# An antibody Fv against a cysteine dioxygenase family protein

Target, a cysteine dioxygenase family protein from Flavobacteriales: MNSINNTSLDIQSIEELVSALKQGDRTTYSEIIHNFYIPIAEFEDYGYWSDEIYTRNCIFENDQFELILLCWNPNQITPIHDHGGEECWVRVIKGEFEEVIYSIDKQEQLREVKTHTAKENEVTYMIDFMGFHTLQNLTDERSMTLHLYAKPIRSCNSYDLHEGKLIHRKLVYTTMSESA

Starting Fv, numbered sequentially along each chain: VH: QVQLQESGPGLVKPSETLSLTCTVSGGSSDINEYSWGWIRQPPGKGLEWIGSIDDTGETDYNPSLKSRVTISVDTSKNQFSLKMNSMTAADTAVYYCARKDEPGKKPKPRKQPSIFQYWGQGTLVTVSS VL: QSALTQPPSVSGAPGQRVAISCTGSSALRRIGGSAHWYQQLPRTAPKLLIYGRDKRPSGVPDRFSGSQSGTSASLVITGLQPEDEADYFCQSYIVLLNLRVFGTGTKVTVL

Folding the sequences together gives this model.
């Protein structure tokens, strides 16, 4: 283990995490997102909770990446969606999440392909060729996930069960940090 | 206290357009700072969400009604409106306007809460020849 | 019809406990959002009763409580009073359907 063990990265604050990502690239993002020790309380300072849907809270963005905190009241779920063509790493900051992966056949019928449970501190890698998916907070508590996109995304496709078809959707931040 | 009052015709002929207005007044009533919705209730039946408009002017409609509904804001009169085309007898209902927010919540992010905290008294619209 | 189903009616004597369920349709894995509850007294507009699964607005008596798990939410009224005779509606945002929906409604009768 050269530079990827827990103590060798020495990331203990969100400021240090953002600094490490600014100095990194696609080849180092996975190591960085796996190997930090930031108190949950520091993430809560970026958090906002809605009773309608999960929230997207931008910690930092530039031309190379975006770092977003998602905040989830109990049972909140994403649409069935892709990731706008970009690589994403998702770390569970607090709580436990169910990921369901779907495929769409030539009759535009949706099929559930796989289910995965992501536990606290687990990191999940996501890219569009792996299919469409949902994430859902499985707990009866407020939960958080940290999302690193290797390029900022501004849109994605989602499958609307009511209309039985894909819909292109604009992505906006719920909140945005003024510092970082 | 925010107050909402529906106004418009109580009788509409089949195939014509319903036009309703909600006038917003009282404290915390600036129409550009909140999200607003229209809900209807056929006599003796349940509540049906028609659509909503947020503080940026973006609308969201019940998919079953979307093709014939328009919601808009008139900031100079502190009003928002519902237009519904091609009315039929099945559209006979009490129509309510409401403000969407959550008790005590600040700030007001773009993806607004789904709850209807303050309601107008409702106005009966009958669709008949 | 509605993605959220409630029993058409429940009844209880004064002082008793009644519970009202709000259940997502079989097409849903979970409701997906927080359930909210409205009380509609006869010939009046609905009034917000419970929001965010279990929170009471100021002025709502503590004999009203809400809970939610999986595809179901519940409103409980303890110490039932004659003035609680009304229609009760749950409401949520169903993300997988992109739909804001009210439940089918429940009439509470006080015996």
């Amino acid at each position: 283990m050269n530079s990827i063990n827990n103590t060798s990265l020495d990331i203990q604050s969100i400021e240090e995490l953002v600094s490490a990502l600014k100095q990194g690239d696609r080849t180092t993002y996975s190591e960085i997102i796996h190997n930090f020790y930031i108190p949950i309380a520091e993430f809560e300072d970026y958090g906002y909770w809605s009773d309608e849907i999960y929230t997207r809270n931008c910690i930092f963005e530039n031309d190379q990446f975006e770092l977003i905190l998602l905040c989830w009241n109990p049972n909140q779920i994403t649409p069935i969606h892709d990731h706008g063509g970009e690589e994403c790493w998702v770390r569970v900051i607090k709580g436990e999440f169910e990921e369901v992966i779907y495929s769409i056949d030539k009759q535009e019928q949706l099929r559930e392909v796989k289910t995965h449970t992501a536990k606290e501190n687990e990191v999940t890698y996501m890219i569009d060729f792996m299919g469409f998916h949902t994430l859902q907070n499985l707990t009866d508590e407020r939960s958080m996930t940290l999302h690193l996109y290797a390029k900022p995304i501004r849109s994605c496709n989602s499958y609307d069960l009511h209309e039985g078809k894909l819909i292109h959707r604009k992505l906006v931040y719920t909140t945005m940090s003024e510092s970082a | 206290q925010v107050q909402l009052q529906e106004s418009g015709p109580g009788l509409v002929k089949p195939s014509e357009t319903l036009s309703l207005t909600c006038t917003v007044s009282g404290g915390s009533s600036d129409i550009n700072e909140y999200s607003w919705g229209w809900i209807r209730q056929p006599p003796g039946k349940g509540l049906e969400w028609i659509g909503s408009i947020d503080d940026t002017g973006e609308t969201d409609y019940n998919p079953s009604l979307k093709s014939r509904v328009t919601i808009s804001v008139d900031t100079s009169k502190n009003q928002f409106s519902l237009k519904m085309n091609s009315m039929t007898a099945a559209d006979t209902a009490v129509y309510y306007c409401a403000r969407k927010d959550e008790p005590g919540k600040k700030p007001k992010p773009r993806k607004q809460p789904s709850i209807f905290q303050y309601w107008g008294q409702g106005t009966l619209v009958t669709v008949s020849s | 019809q509605s993605a959220l189903t409630q029993p058409p009616s429940v009844s209880g004597a004064p002082g008793q406990r009644v519970a009202i369920s709000c259940t997502g349709s079989s097409a849903l894995r979970r409701i997906g959002g927080s359930a909210h509850w409205y009380q509609q007294l006869p010939r009046t507009a609905p009034k917000l009763l419970i929001y965010g699964r279990d929170k009471r607005p100021s002025g709502v008596p503590d004999r009203f409580s809400g809970s939610q798990s999986g595809t179901s939410a519940s409103l409980v009224i303890t110490g039932l009073q004659p003035e609680d005779e009304a229609d009760y509606f749950c409401q949520s945002y169903i993300v997988l359907l992109n739909l804001r929906v009210f439940g089918t409604g429940t009439k509470v009768t006080v015996l």

All structures and binding outcomes here were computed, not measured in the lab.

## Variant 1

Replacing VH Gln112 with Arg and VL Tyr93 with His sharply reduced predicted affinity. In CDR-H3, Gln112 had only grazed the target's Glu52, while Tyr93 in CDR-L3 had packed against Glu52 and Ile53. The variant had no reliable pose. A smaller ring may have covered that patch poorly, but the two replacements could not be judged separately.

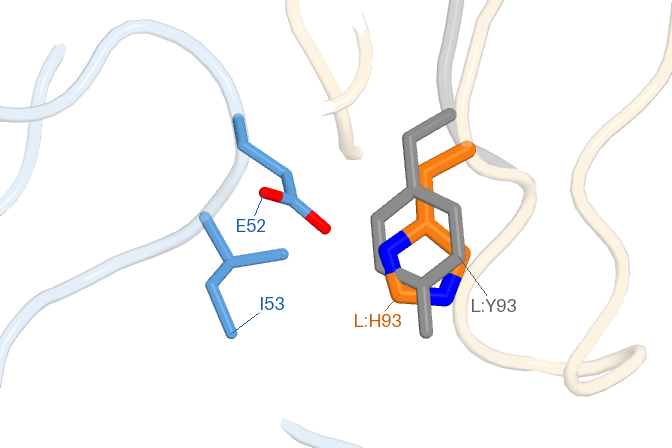
VL Tyr93 to His beside Glu52 and Ile53, with the old side chain gray, the new one orange and target residues blue. The close-ups each come from a single predicted structure, whose polar contacts are dashed; the text goes by what most predictions agree on, which may be fewer bonds.

## Variant 2

With VL Arg29 to Gly and VL Tyr93 to Glu, the modelled complex was likely far looser than with the current lead, still the starting design. Arg29 in CDR-L1 had formed salt bridges with the target's Glu98 and Glu112, which glycine cannot make. Glutamate at 93 would also bring negative charge toward the target's Glu52. Either could explain why no convincing pose emerged.

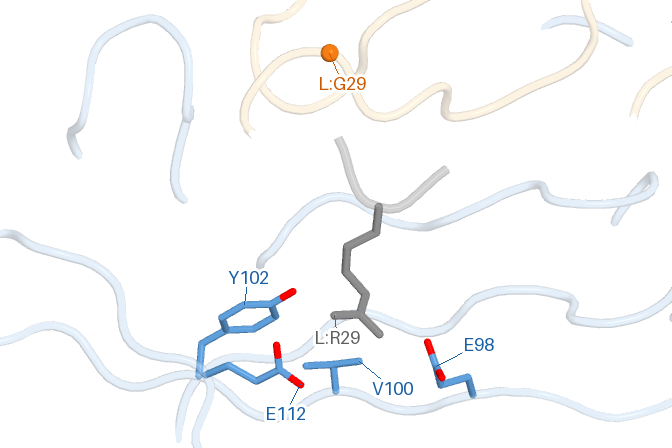
VL Arg29 to Gly, laid onto the earlier pose, near target Glu98 and Glu112.

## Variant 3

Grafting VL Gly33 to Arg and VL Tyr93 to Phe onto the current lead greatly loosened its predicted grip. Gly33 in CDR-L1 had lain at the edge of the target's Asp51 and Glu52. Arginine suited their charge and phenylalanine kept the aromatic ring, yet the pose was uncertain. Crowding at 33 or loss of the tyrosine hydroxyl may have mattered.

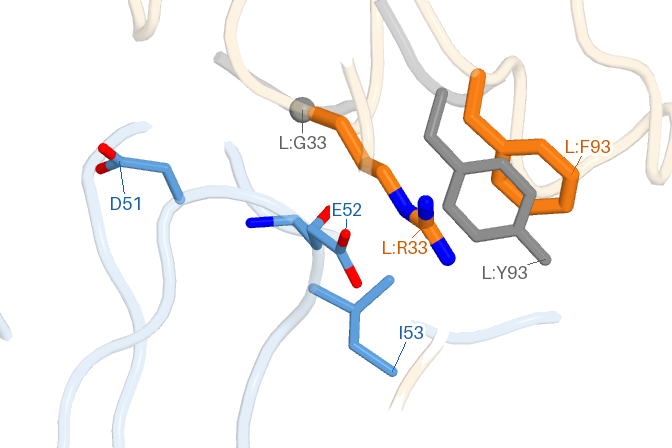
VL Gly33 to Arg and Tyr93 to Phe near target Asp51, Glu52 and Ile53.

## Variant 4

Incorporating VH Pro107 to Lys and VH Ser114 to Gly gave a large boost in predicted affinity, and this became the current lead. Both positions lie in CDR-H3. Pro107 had made no steady contact, and lysine just brushed the target's Tyr48. Ser114 had packed on the target's Glu52 and made a backbone hydrogen bond to it, whereas glycine only skimmed Ser50 and Glu52.

The gains appeared elsewhere. VH Asp60 formed a salt bridge with the target's Arg169, and VH Glu102 packed on and hydrogen-bonded to its Ser50, although VL Arg30 and Ser34 lost packing. Removing proline and adding glycine both free the backbone, so the loop may have settled more comfortably.

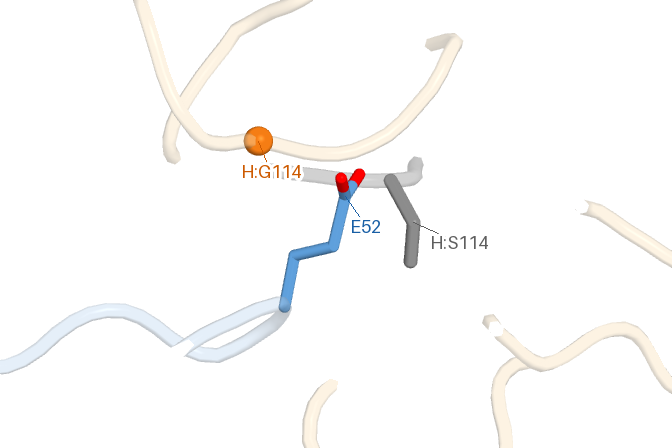
VH Ser114 to Gly beside target Glu52, with the old binder laid onto the new pose.

## Variant 5

Two replacements were made, VH Gly114 to Tyr and VL Asn98 to Glu, and predicted binding declined steeply. Tyrosine hydrogen-bonded to the target's Asp51 and packed on Asp51 and Glu52. In CDR-L3, glutamate turned a faint contact with the target's Arg169 into a salt bridge. However, the pose shifted, and VH Asp60, Lys66 and Lys100 lost their salt bridges to Arg169, Glu163 and Glu52, respectively. The new contacts apparently did not repay those losses.

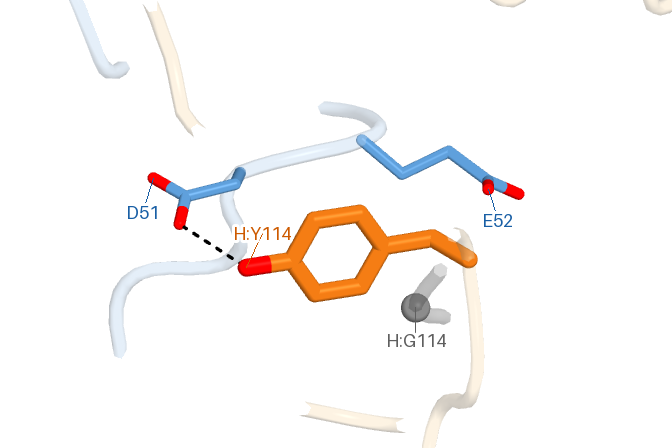
VH Gly114 to Tyr beside target Asp51 and Glu52.

## Variant 6

Checked in silico, VH Thr56 to Lys with VH Gly114 to Ala looked like a major downgrade. Thr56 in CDR-H2 had packed on the target's Val172 and made a backbone hydrogen bond to Lys170. Lysine made no steady contact, perhaps repelled by that nearby positive charge. Alanine packed on the target's Asp51 and Glu52, and CDR-H3 gained other contacts, but the VH Asp60 and Lys100 salt bridges disappeared, as did the hydrogen bond from VH Glu102 to Ser50.

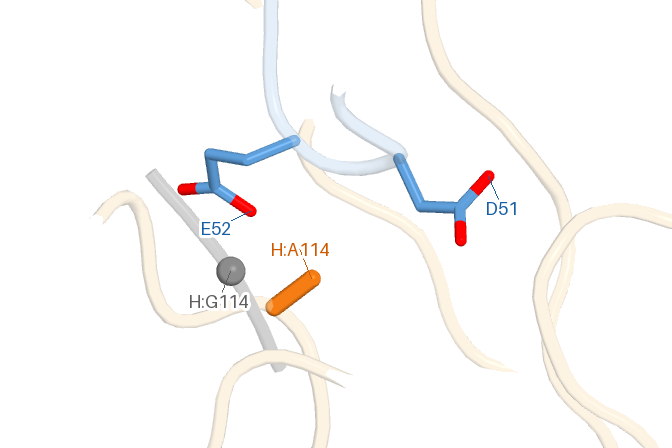
VH Gly114 to Ala beside target Asp51 and Glu52.

## Variant 7

The replacements VL Ser34 to Ile and VL Leu96 to His markedly reduced predicted affinity. In CDR-L1, position 34 exchanged a glancing contact with the target's Asp51 for packing on Asn73. In CDR-L3, Leu96 had packed on the target's Ile77. Histidine instead met Pro79, Ile80 and Leu161, with a backbone hydrogen bond to the last. VH Asp60 again lost its salt bridge. A polar ring may suit this hydrophobic patch poorly, though the contacts did not explain so large a drop.

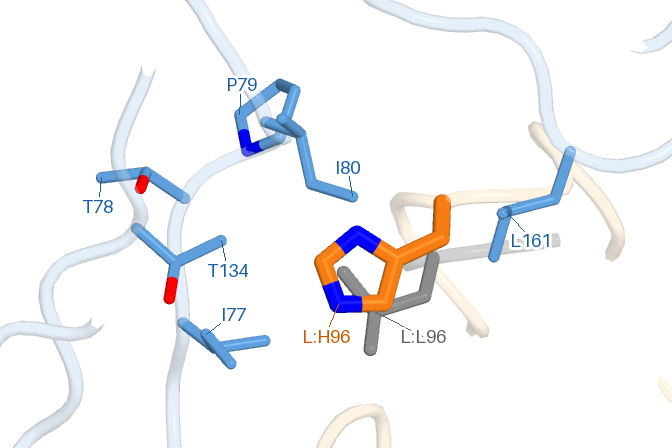
VL Leu96 to His near target Ile77, Pro79, Ile80 and Leu161.

## Variant 8

The complex bearing VL Lys55 to Arg and VL Leu96 to Arg was predicted to be much looser than the current lead's. Lys55 in CDR-L2 had paired with the target's Asp51 while lying close to its positive Arg142. Arginine preserved that charge at 55, but at 96 it brought a charge to the hydrophobic patch around Ile77. That seemed the likelier problem, although there was no dependable pose to inspect.

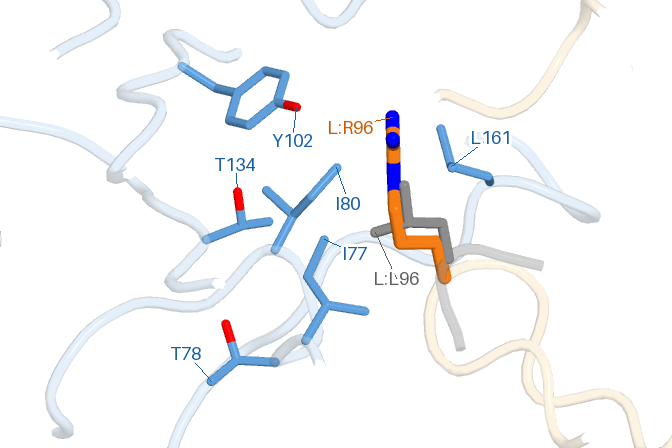
VL Leu96 to Arg near target Ile77, Ile80 and Leu161.

## Variant 9

Adding VL Tyr93 to Trp and VL Val95 to Gln severely weakened the current lead's predicted hold. Tyr93 had rested on the target's Glu52 and Ile53, and Val95, also in CDR-L3, on Ile77 and Pro79. The binder could no longer be placed with confidence. Tryptophan may have been too bulky, or glutamine too polar for valine's nonpolar neighbors.

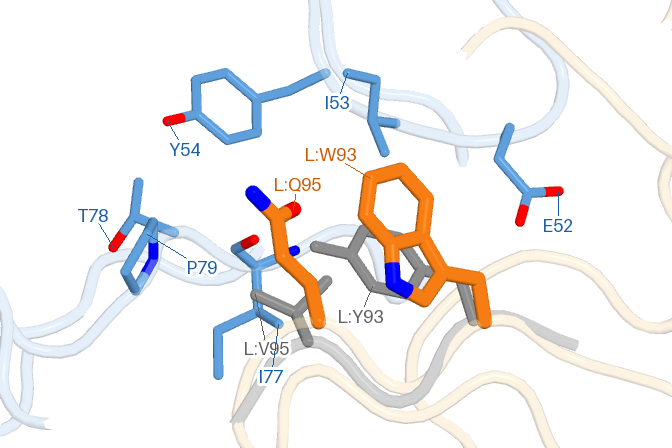
VL Tyr93 to Trp and Val95 to Gln near target Glu52, Ile53, Ile77 and Pro79.

## Variant 10

Introducing VH Gly114 to Asn and VL Asn98 to Asp cut predicted affinity heavily. Asn114 made a backbone hydrogen bond to the target's Glu52, and Asp98 formed a salt bridge with its Arg169. Much as in variant 5, the VH Asp60 and Lys100 salt bridges vanished, here along with the hydrogen bond from VH Glu102 to Ser50. An acid at VL 98 may have competed with Asp60 for Arg169, while a side chain at VH 114 may have displaced Lys100 from Glu52.

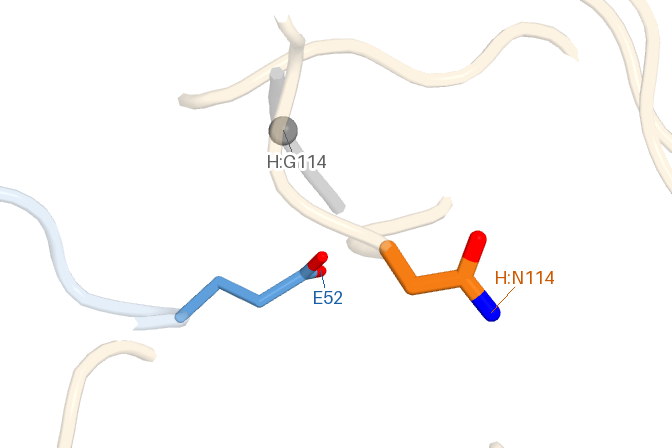
VH Gly114 to Asn beside target Glu52, with the old binder laid onto the new pose.

## Variant 11

The binder received VH Glu102 to Arg and VL Arg30 to Ile, and the result was a large decline in predicted binding. Glu102 in CDR-H3 had packed on and hydrogen-bonded to the target's Ser50, despite sitting near the like-charged Asp51. Arg30 in CDR-L1 had lightly touched the target's Asn75, Gln136 and Leu138. Reversing the charge at 102 offered an attraction to Asp51, yet no credible pose resulted. The fit to Ser50 may have mattered more.

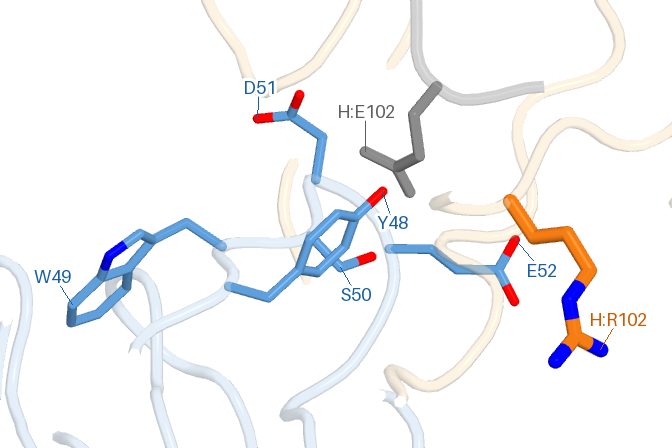
VH Glu102 to Arg, laid onto the earlier pose, near target Tyr48, Ser50 and Asp51.

## Variant 12

In the model, VH Glu102 to Asp with VL Leu96 to Gly looked like a severe downgrade. Aspartate kept the charge but may have been too short to reach the target's Ser50. Glycine removed the side chain that had packed on its Ile77. With no trustworthy pose, both explanations remained tentative.

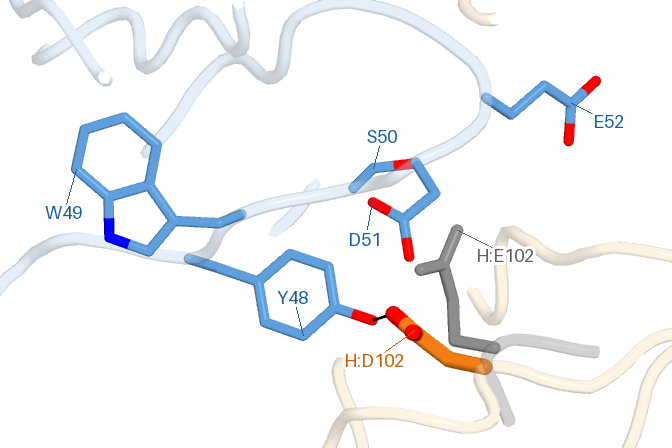
VH Glu102 to Asp near target Tyr48, Ser50 and Asp51.

## Variant 13

The replacements VH Lys111 to Arg and VL Ala35 to Ile enhanced predicted affinity, and the variant became the current lead. In CDR-H3, Arg111 kept lysine's packing on the target's Val172 and added a hydrogen bond to the backbone of Lys170, a role suited to its guanidinium group. VH Glu102 gained packing and a hydrogen bond with the target's Tyr48, and VH Gly114 gained a backbone hydrogen bond to Glu52. Position 35 in CDR-L1 made no steady target contact before or after, though an indirect contribution remained possible.

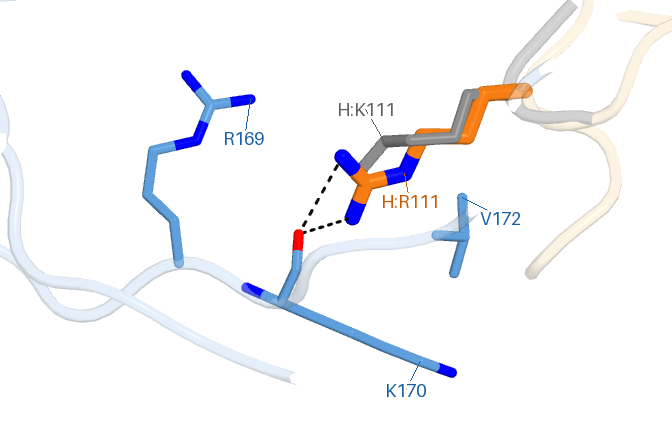
VH Lys111 to Arg near target Arg169, Lys170 and Val172.

## Variant 14

With VH Pro109 to Leu and VL Leu97 to Met, the modelled complex was likely looser than the current lead's. In CDR-H3, leucine kept proline's packing on the target's Tyr48 and also reached Thr174. In CDR-L3, position 97 moved from the target's Leu161 to His162. Meanwhile, VH Lys105 lost its salt bridge to Asp51 and VH Pro113 its packing on Ile53. Proline's rigidity may have helped position those neighbors.

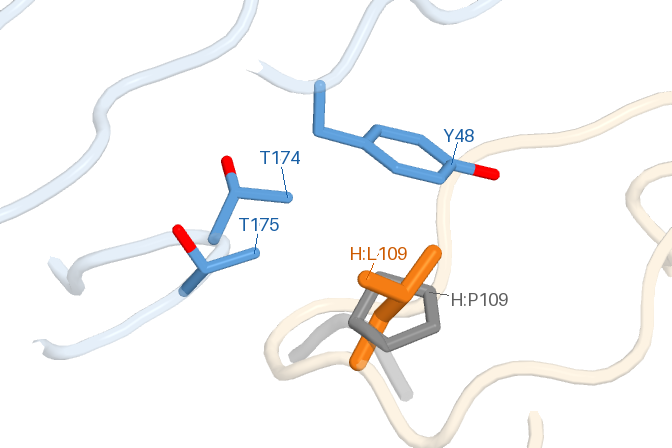
VH Pro109 to Leu near target Tyr48, Thr174 and Thr175.

## The final design

Variant 13 was the best overall, carrying VH Pro107 to Lys, Lys111 to Arg and Ser114 to Gly, plus VL Ala35 to Ile. Its interface was confidently modelled, and its predicted binding was far better than the starting design's.

Final Fv: VH: QVQLQESGPGLVKPSETLSLTCTVSGGSSDINEYSWGWIRQPPGKGLEWIGSIDDTGETDYNPSLKSRVTISVDTSKNQFSLKMNSMTAADTAVYYCARKDEPGKKKKPRRQPGIFQYWGQGTLVTVSS VL: QSALTQPPSVSGAPGQRVAISCTGSSALRRIGGSIHWYQQLPRTAPKLLIYGRDKRPSGVPDRFSGSQSGTSASLVITGLQPEDEADYFCQSYIVLLNLRVFGTGTKVTVL

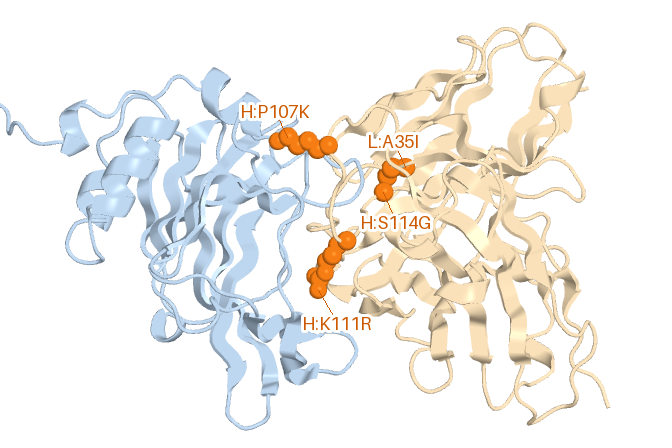
The final complex, with the target pale blue, the binder pale orange and side chains that differ from the start as orange spheres.

## What this target wants from a binder

Every variant combined two replacements, so preferences at single positions are inferences.

The predictions favor positive side chains around the target's acidic Asp51 and Glu52: VH Lys105 and VL Lys55 for the former, VH Lys100 and VL Arg100 for the latter. Further salt bridges joined VH Lys66 to Glu163, VL Arg30 to Glu98 and VL Arg53 to Asp140. Even so, they favor glutamate at VH 102, which hydrogen-bonded to the target's Tyr48 and Ser50.

They also favor nonpolar VL Val95, Leu96 and Leu97 over the patch formed by the target's Ile77, Pro79, Ile80 and Leu161, with VL Tyr93 on Glu52 and Ile53. In CDR-H3, they favor Lys107 against the target's Thr175, Pro109 on Tyr48, Arg111 reaching the Lys170 backbone, and glycine at 114.

They disfavor returning a side chain to VH 114, placing an acid at VL 98, replacing VL Tyr93 or VH Glu102, and making VL 95 or 96 polar. A new contact was often accompanied by losses elsewhere, so each replacement is best judged across the whole predicted interface.